How can a small helical protein hold on to a surface where greasy side chains lie among charged ones? It has to cover the nonpolar patches without stranding a charge away from water. The target here is an Smr domain-containing protein from Gemmatimonadota, and the starting design is a 75-residue minibinder. None of these binders has been made or assayed, so every structure and outcome is a computed prediction.

Target: MSKRTRGRHPAFDARDPLLDARAEAELDLHGFGAIEARSAVRAFLESWRRRKARAVVQIVTGKGKGSAGGPVLRGLVKTLLQGELRGLVAEWGLDDGEGGYRVRVR

Starting design, the first lead: SEEEYREMLQEFRNAPLGELEEYKDRFIELLEEQGIKHVKEVALLMDNYIEYYDEYGLPSDFEELVELIIEFINS

Co-folded model of the target and the binder:
């Protein structure tokens, strides 16, 4: 493999207002199957959009219980935020250390 | 057919790292030809898998990825 193909956020600066904001809630997907996680993320974001527009929340994807954790839940959440749940989301970013995603609901 | 999709995904699984993009491209082209609605989502899932493999080495949860891809194809 050659080079650094990684996260696309080109403006890595010392501050990221989304990542510095306090999350008001957290959805922890540890132990979820992928199909169950898809439903849970939708319900979580729909609930918070109704409860408080522009709220910042965290979605924790975890690495599972296996030795070499697969990226399935991490990839799934990214796919949902970019795709079918896009209308619920104002902005999102990957939390360093693979803790999950920080999301501002619309 | 679903059997054809699963077979192509196994070919993707077994391909060398340097060839994964080509196998993905063939799979996505097939889905586009068949009018699958969630082709973008499937492509993103496969891209994320390739990126993870490239950065961190062989992932362990390929069968979960397969079932997720089939779910998007059928939804």
């Amino acid at each position: 493999m050659s080079k650094r193909t990684r996260g696309r956020h080109p403006a890595f600066d010392a501050r990221d207002p989304l990542l510095d904001a306090r999350a008001e809630a957290e959805l922890d997907l540890h132990g979820f199957g992928a199909i169950e996680a898809r439903s849970a993320v939708r319900a979580f974001l729909e609930s918070w959009r109704r409860r408080k527009a522009r709220a910042v929340v965290q979605i924790v994807t975890g690495k599972g219980k296996g030795s070499a954790g697969g990226p399935v839940l991490r990839g799934l959440v990214k796919t949902l935020l970019q795709g079918e749940l896009r209308g619920l989301v104002a902005e999102w970013g990957l939390d360093d250390g693979e803790g999950g995603y920080r999301v501002r609901v619309r | 057919s679903e059997e054809e999709y699963r077979e192509m995904l196994q070919e993707f699984r077994n391909a060398p790292l340097g060839e994964l993009e080509e196998y993905k491209d063939r799979f996505i082209e097939l889905l586009e030809e068949q009018g699958i609605k969630h082709v973008k989502e499937v492509a993103l899932l496969m891209d994320n898998y390739i990126e993870y493999y490239d950065e961190y080495g062989l992932p362990s949860d390929f069968e979960e990825l397969v079932e997720l891809i089939i779910e998007f194809i059928n939804s």

## Trial 1

What does Y52Q do in the binder's third helix?

Prediction: The variant is less likely to bind, by the model. Tyr52 rests against target Pro71, and with glutamine no reliable placement emerges. An aromatic face probably suits the proline ring better than a flexible amide.

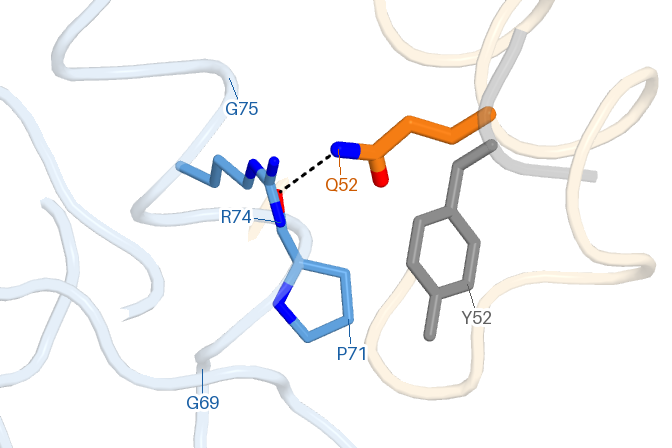
Y52Q near target Pro71 and Gly75, with the old side chain gray, the new one orange and target residues blue. Here and below, any dashes link polar atoms that lie close in one sampled model; the text goes by what most predictions agree on, which may be fewer bonds.

## Trial 2

How do E55Y and F72M fare together?

Prediction: The pair underperforms in silico. Binder Glu55 has no steady contact, while Phe72, in the fourth helix, meets target Arg38 and Leu76. The variant's docking is uncertain. Losing the ring may matter, but neither mutation is isolated.

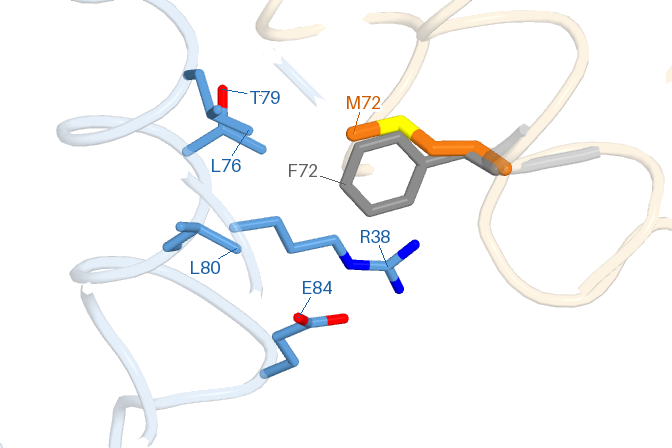
F72M, laid onto the earlier pose, near target Arg38 and Leu76.

## Trial 3

What about L68M, in the fourth helix?

Prediction: The predicted effect is negative. Leu68 nestles against target Ala34 and Leu76, and methionine leaves the complex ill-defined. Both are nonpolar, so leucine's branched shape may be what counts.

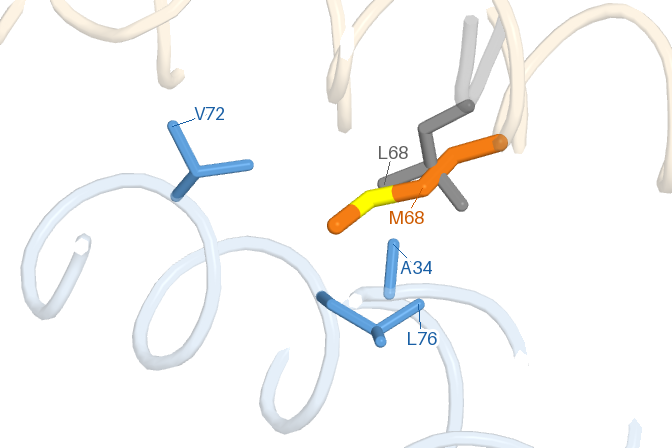
L68M near target Ala34, Val72 and Leu76.

## Trial 4

Does E51D, in the third helix, change anything?

Prediction: It is predicted to be harmless, with no gain. Glu51 only grazes target Lys78, and the shorter aspartate makes no steady contact. Elsewhere, binder Asp61 comes to touch target Pro71 and Val72. The mutation is not kept.

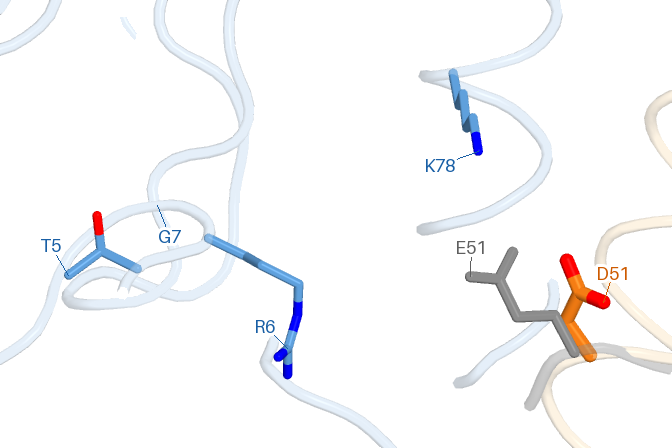
E51D near target Lys78 and Arg6.

## Trial 5

What comes of S60K, in the fourth helix?

Prediction: Computed binding is about unchanged. Ser60 brushes target Gly69, and lysine finds no lasting partner, though binder Tyr56 now meets target Lys65. The starting design remains the current lead.

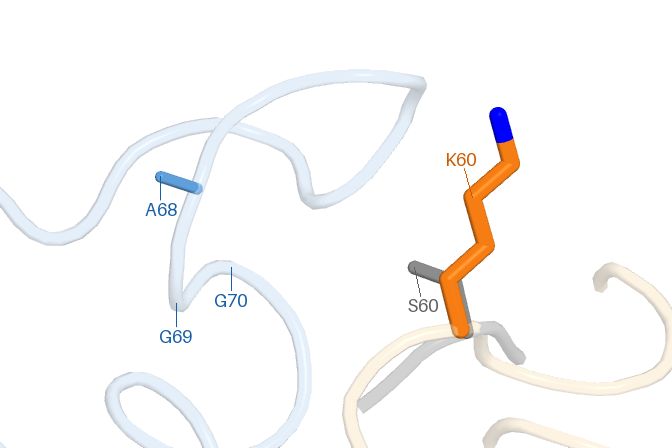
S60K near target Ala68, Gly69 and Gly70.

## Trial 6

How does L45I fare in the third helix?

Prediction: It is predicted to bind worse. Leu45 lies against target Thr79, and with isoleucine the model cannot settle on a pose. Branching nearer the backbone may spoil the fit or strain the helix.

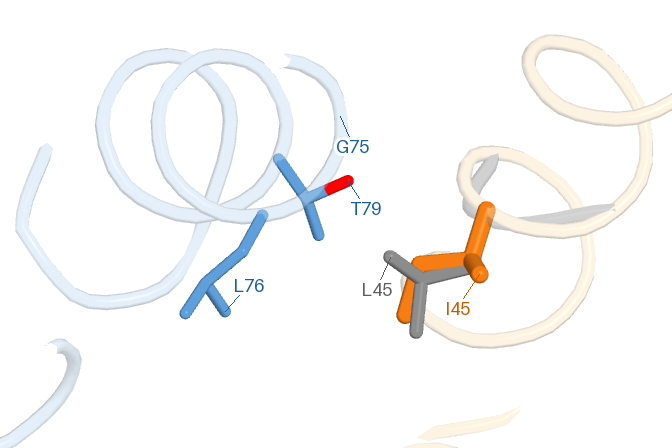
L45I, laid onto the earlier pose, near target Leu76 and Thr79.

## Trial 7

What happens with D54Y, also in the third helix?

Prediction: The predicted effect is neutral. Neither side chain steadily touches the target. Binder Asn48 gains a hydrogen bond to the backbone of target Pro71, and binder Asp61 meets target Val72, but the mutation is not adopted.

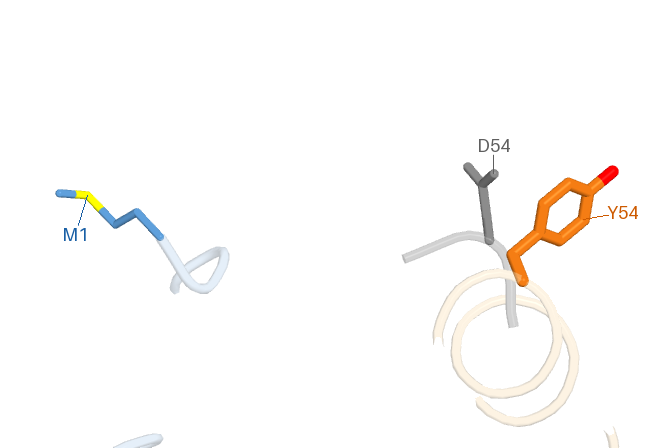
D54Y near target Met1.

## Trial 8

What does K40R do, earlier in that helix?

Prediction: This variant outperforms the current lead in silico and replaces it. Lys40 has no steady contact, whereas arginine hydrogen-bonds to the backbone of target Gln82, despite the like charge of target Arg86 nearby. Binder Glu41 also gains contact with target Gly83 and a hydrogen bond to the backbone of target Glu84. Arginine's longer reach plausibly secures this edge.

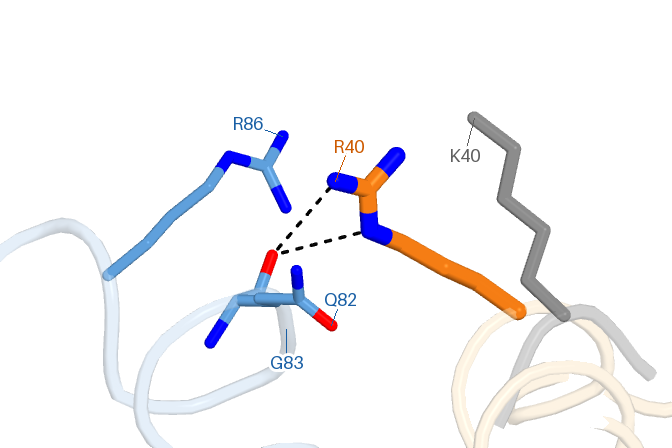
K40R near target Gln82, Gly83 and Arg86.

## Trial 9

And E41K, next door?

Prediction: It is far less likely to bind, by the model. Glu41 touches target Thr79 and Gly83 and bonds to the backbone of target Glu84. Lysine would remove the repulsion between the glutamates, yet no dependable complex forms. The backbone bond, which lysine's side chain cannot accept, probably matters more.

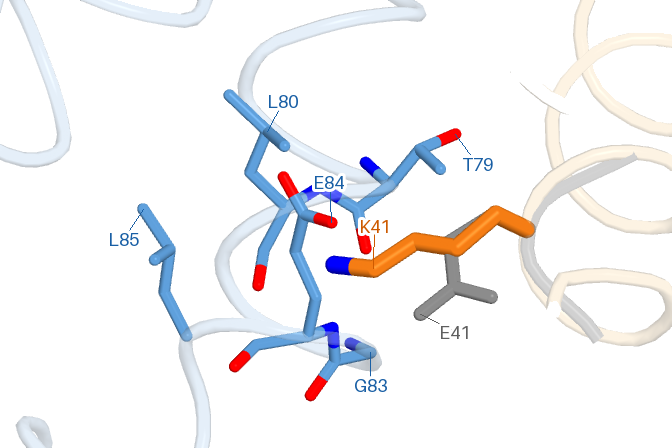
E41K, laid onto the earlier pose, near target Thr79, Gly83 and Glu84.

## Trial 10

What follows from S75Y, at the binder's tail?

Prediction: The predicted effect is strongly negative. Ser75 hydrogen-bonds to target Arg38, and tyrosine leaves the placement in doubt. Its hydroxyl sits beyond a bulky ring, perhaps too far out to do the same job.

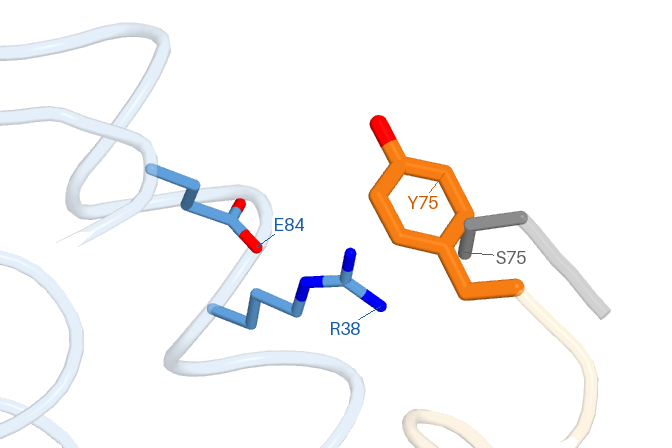
S75Y near target Arg38 and Glu84.

## Trial 11

How do D61P and E71D fare together in the fourth helix?

Prediction: The pair is predicted to bind far better, and both mutations join the current lead. Binder Glu71 touches target Ile35. Aspartate keeps that contact and adds a salt bridge and a backbone hydrogen bond with target Arg38. Binder Asp61 skims target Val72, while proline also brushes target Ala68 and Pro71. Binder His38 newly meets target Glu84. Better charge pairing or a stiffer backbone could be responsible, and neither mutation can be credited alone.

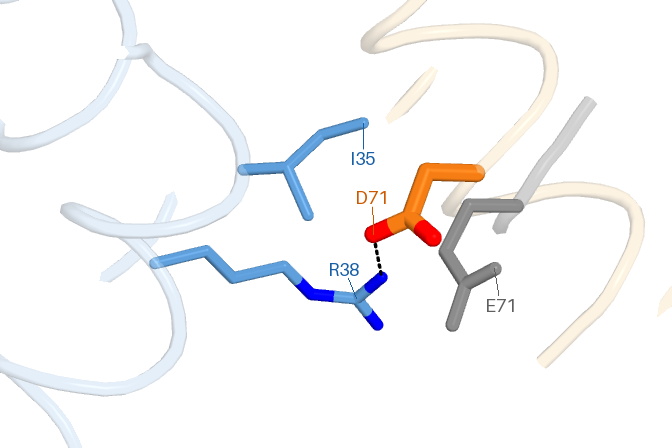
E71D near target Ile35 and Arg38.

## Trial 12

What does F72E do?

Prediction: It is predicted to be very harmful. Binder Phe72 now lies against target Arg38, Leu76, Leu80 and Glu84, and glutamate yields no trustworthy pose. Although an acid could pair with the arginine, it would probably sit poorly among leucines and beside another acid.

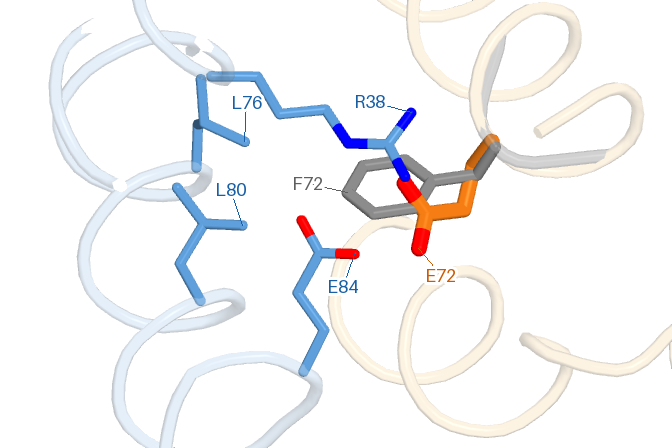
F72E, laid onto the earlier pose, near target Arg38, Leu76, Leu80 and Glu84.

## Trial 13

What about N48D, in the third helix?

Prediction: The variant underperforms badly in silico. Asn48 sits against target Gly75, hydrogen-bonding to its backbone and to target Thr79. With aspartate the docking is unresolved, plausibly because a carboxylate cannot donate hydrogen bonds as an amide does.

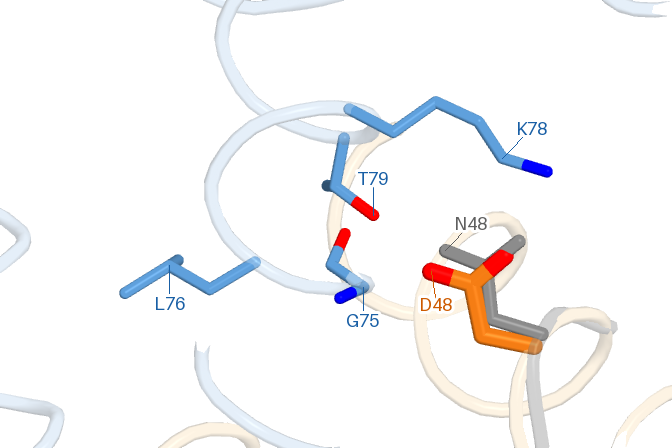
N48D, laid onto the earlier pose, near target Gly75 and Thr79.

## Trial 14

How does L44Y fare, a turn away?

Prediction: It is predicted to bind worse. Tyrosine touches target Thr79 and Gln82 just as leucine does, but binder Arg40 loses its hydrogen bond to the Gln82 backbone. The larger ring may crowd that neighbour.

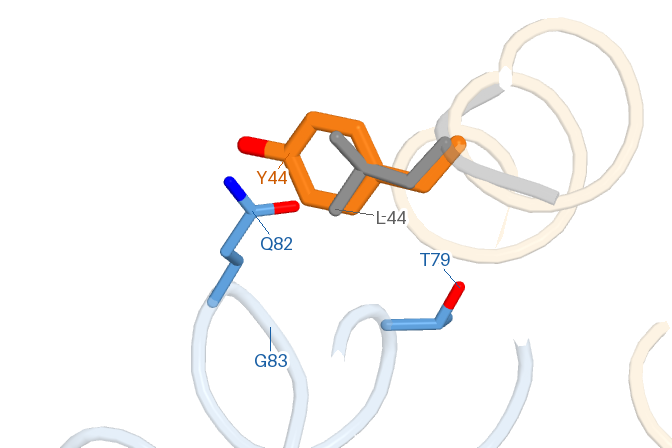
L44Y near target Thr79, Gln82 and Gly83.

## Trial 15

What happens with F72Y?

Prediction: Binding is much less likely, by the model. Tyrosine keeps the ring that meets target Arg38, Leu76, Leu80 and Glu84, yet the complex is no longer placed with confidence. As with glutamate, a polar tip seems unwelcome here, and space may also be tight.

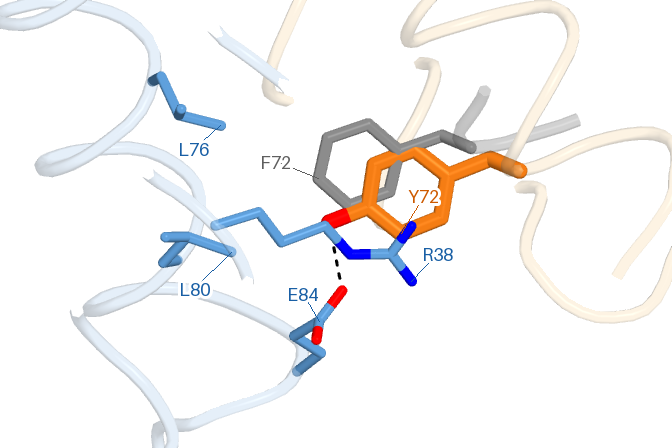
F72Y near target Arg38, Leu76, Leu80 and Glu84.

## Trial 16

What do S60G and D71G do together?

Prediction: Their predicted effect is sharply negative. In the current lead, Ser60 touches target Pro71, and Asp71 meets target Ile35 and pairs with target Arg38. The variant has no convincing pose. Glycines remove those side chains and may loosen the fourth helix, but the blame cannot be divided.

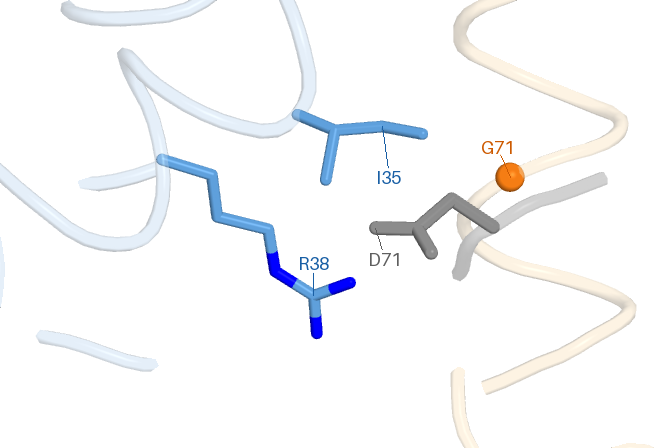
D71G near target Ile35 and Arg38.

## Trial 17

What does P59E do, where the fourth helix begins?

Prediction: It is predicted to be helpful and is kept. Neither residue steadily contacts the target, so the effect is probably indirect. Binder Glu55 gains a salt bridge with target Arg74, and binder Tyr56 settles against target Pro71 and Val72. Meanwhile binder Tyr52 and Ser60 leave target Pro71, and binder His38 leaves target Glu84. Removing proline may let the turn rearrange.

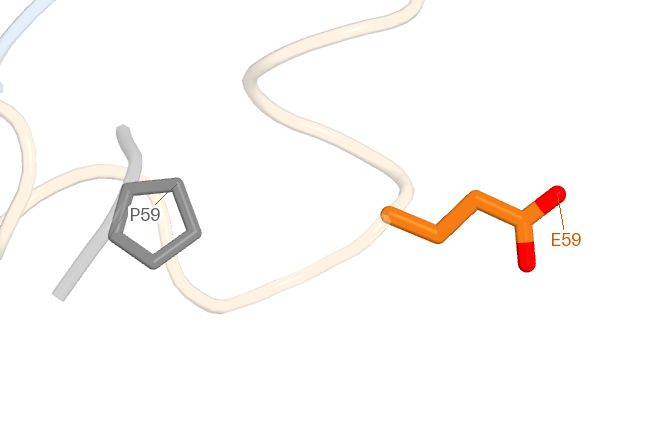
P59E, with the old binder laid onto the new pose and no target residue close enough to draw.

## The resulting design

The best design carries K40R, P59E, D61P and E71D. It is predicted to bind far better than the start, with a confidently modelled interface.

Final sequence: SEEEYREMLQEFRNAPLGELEEYKDRFIELLEEQGIKHVREVALLMDNYIEYYDEYGLESPFEELVELIIDFINS

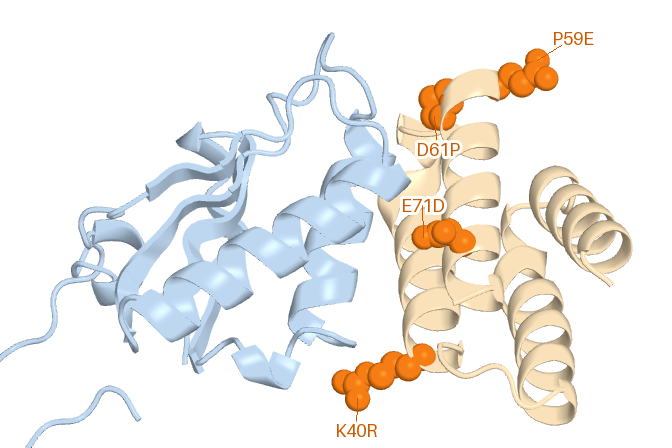
The final complex, with the target pale blue, the binder pale orange and side chains that differ from the start as orange spheres.

## What does this target want?

The predictions favor closely fitted nonpolar side chains at the centre: binder Leu44 and Leu45 on target Thr79, binder Leu68 on target Ala34 and Leu76, and binder Phe72 on target Arg38, Leu76 and Leu80. An aromatic ring seems to suit target Pro71, supplied first by binder Tyr52 and finally by Tyr56. A neutral amide, binder Asn48, is preferred over target Gly75.

Around this centre, they favor binder Arg40 and Glu41 bonding to the target backbone at Gln82 and Glu84, and binder Asp71 and Ser75 engaging target Arg38. Binder Glu51 and Glu55 pair with target Lys78 and Arg74, and binder Glu64 bonds to the backbone of target Ala34, though none of these bonds is shown to be essential. Glu59 and Pro61 belong to the favored turn, the latter tested only alongside Asp71.

The predictions argue against polar tips at binder position 72, an acid at 48, lysine at 41, bulky rings at 44 or 75, and glycines at 60 and 71 together. Even mild swaps of Leu45 or Leu68 are disfavored.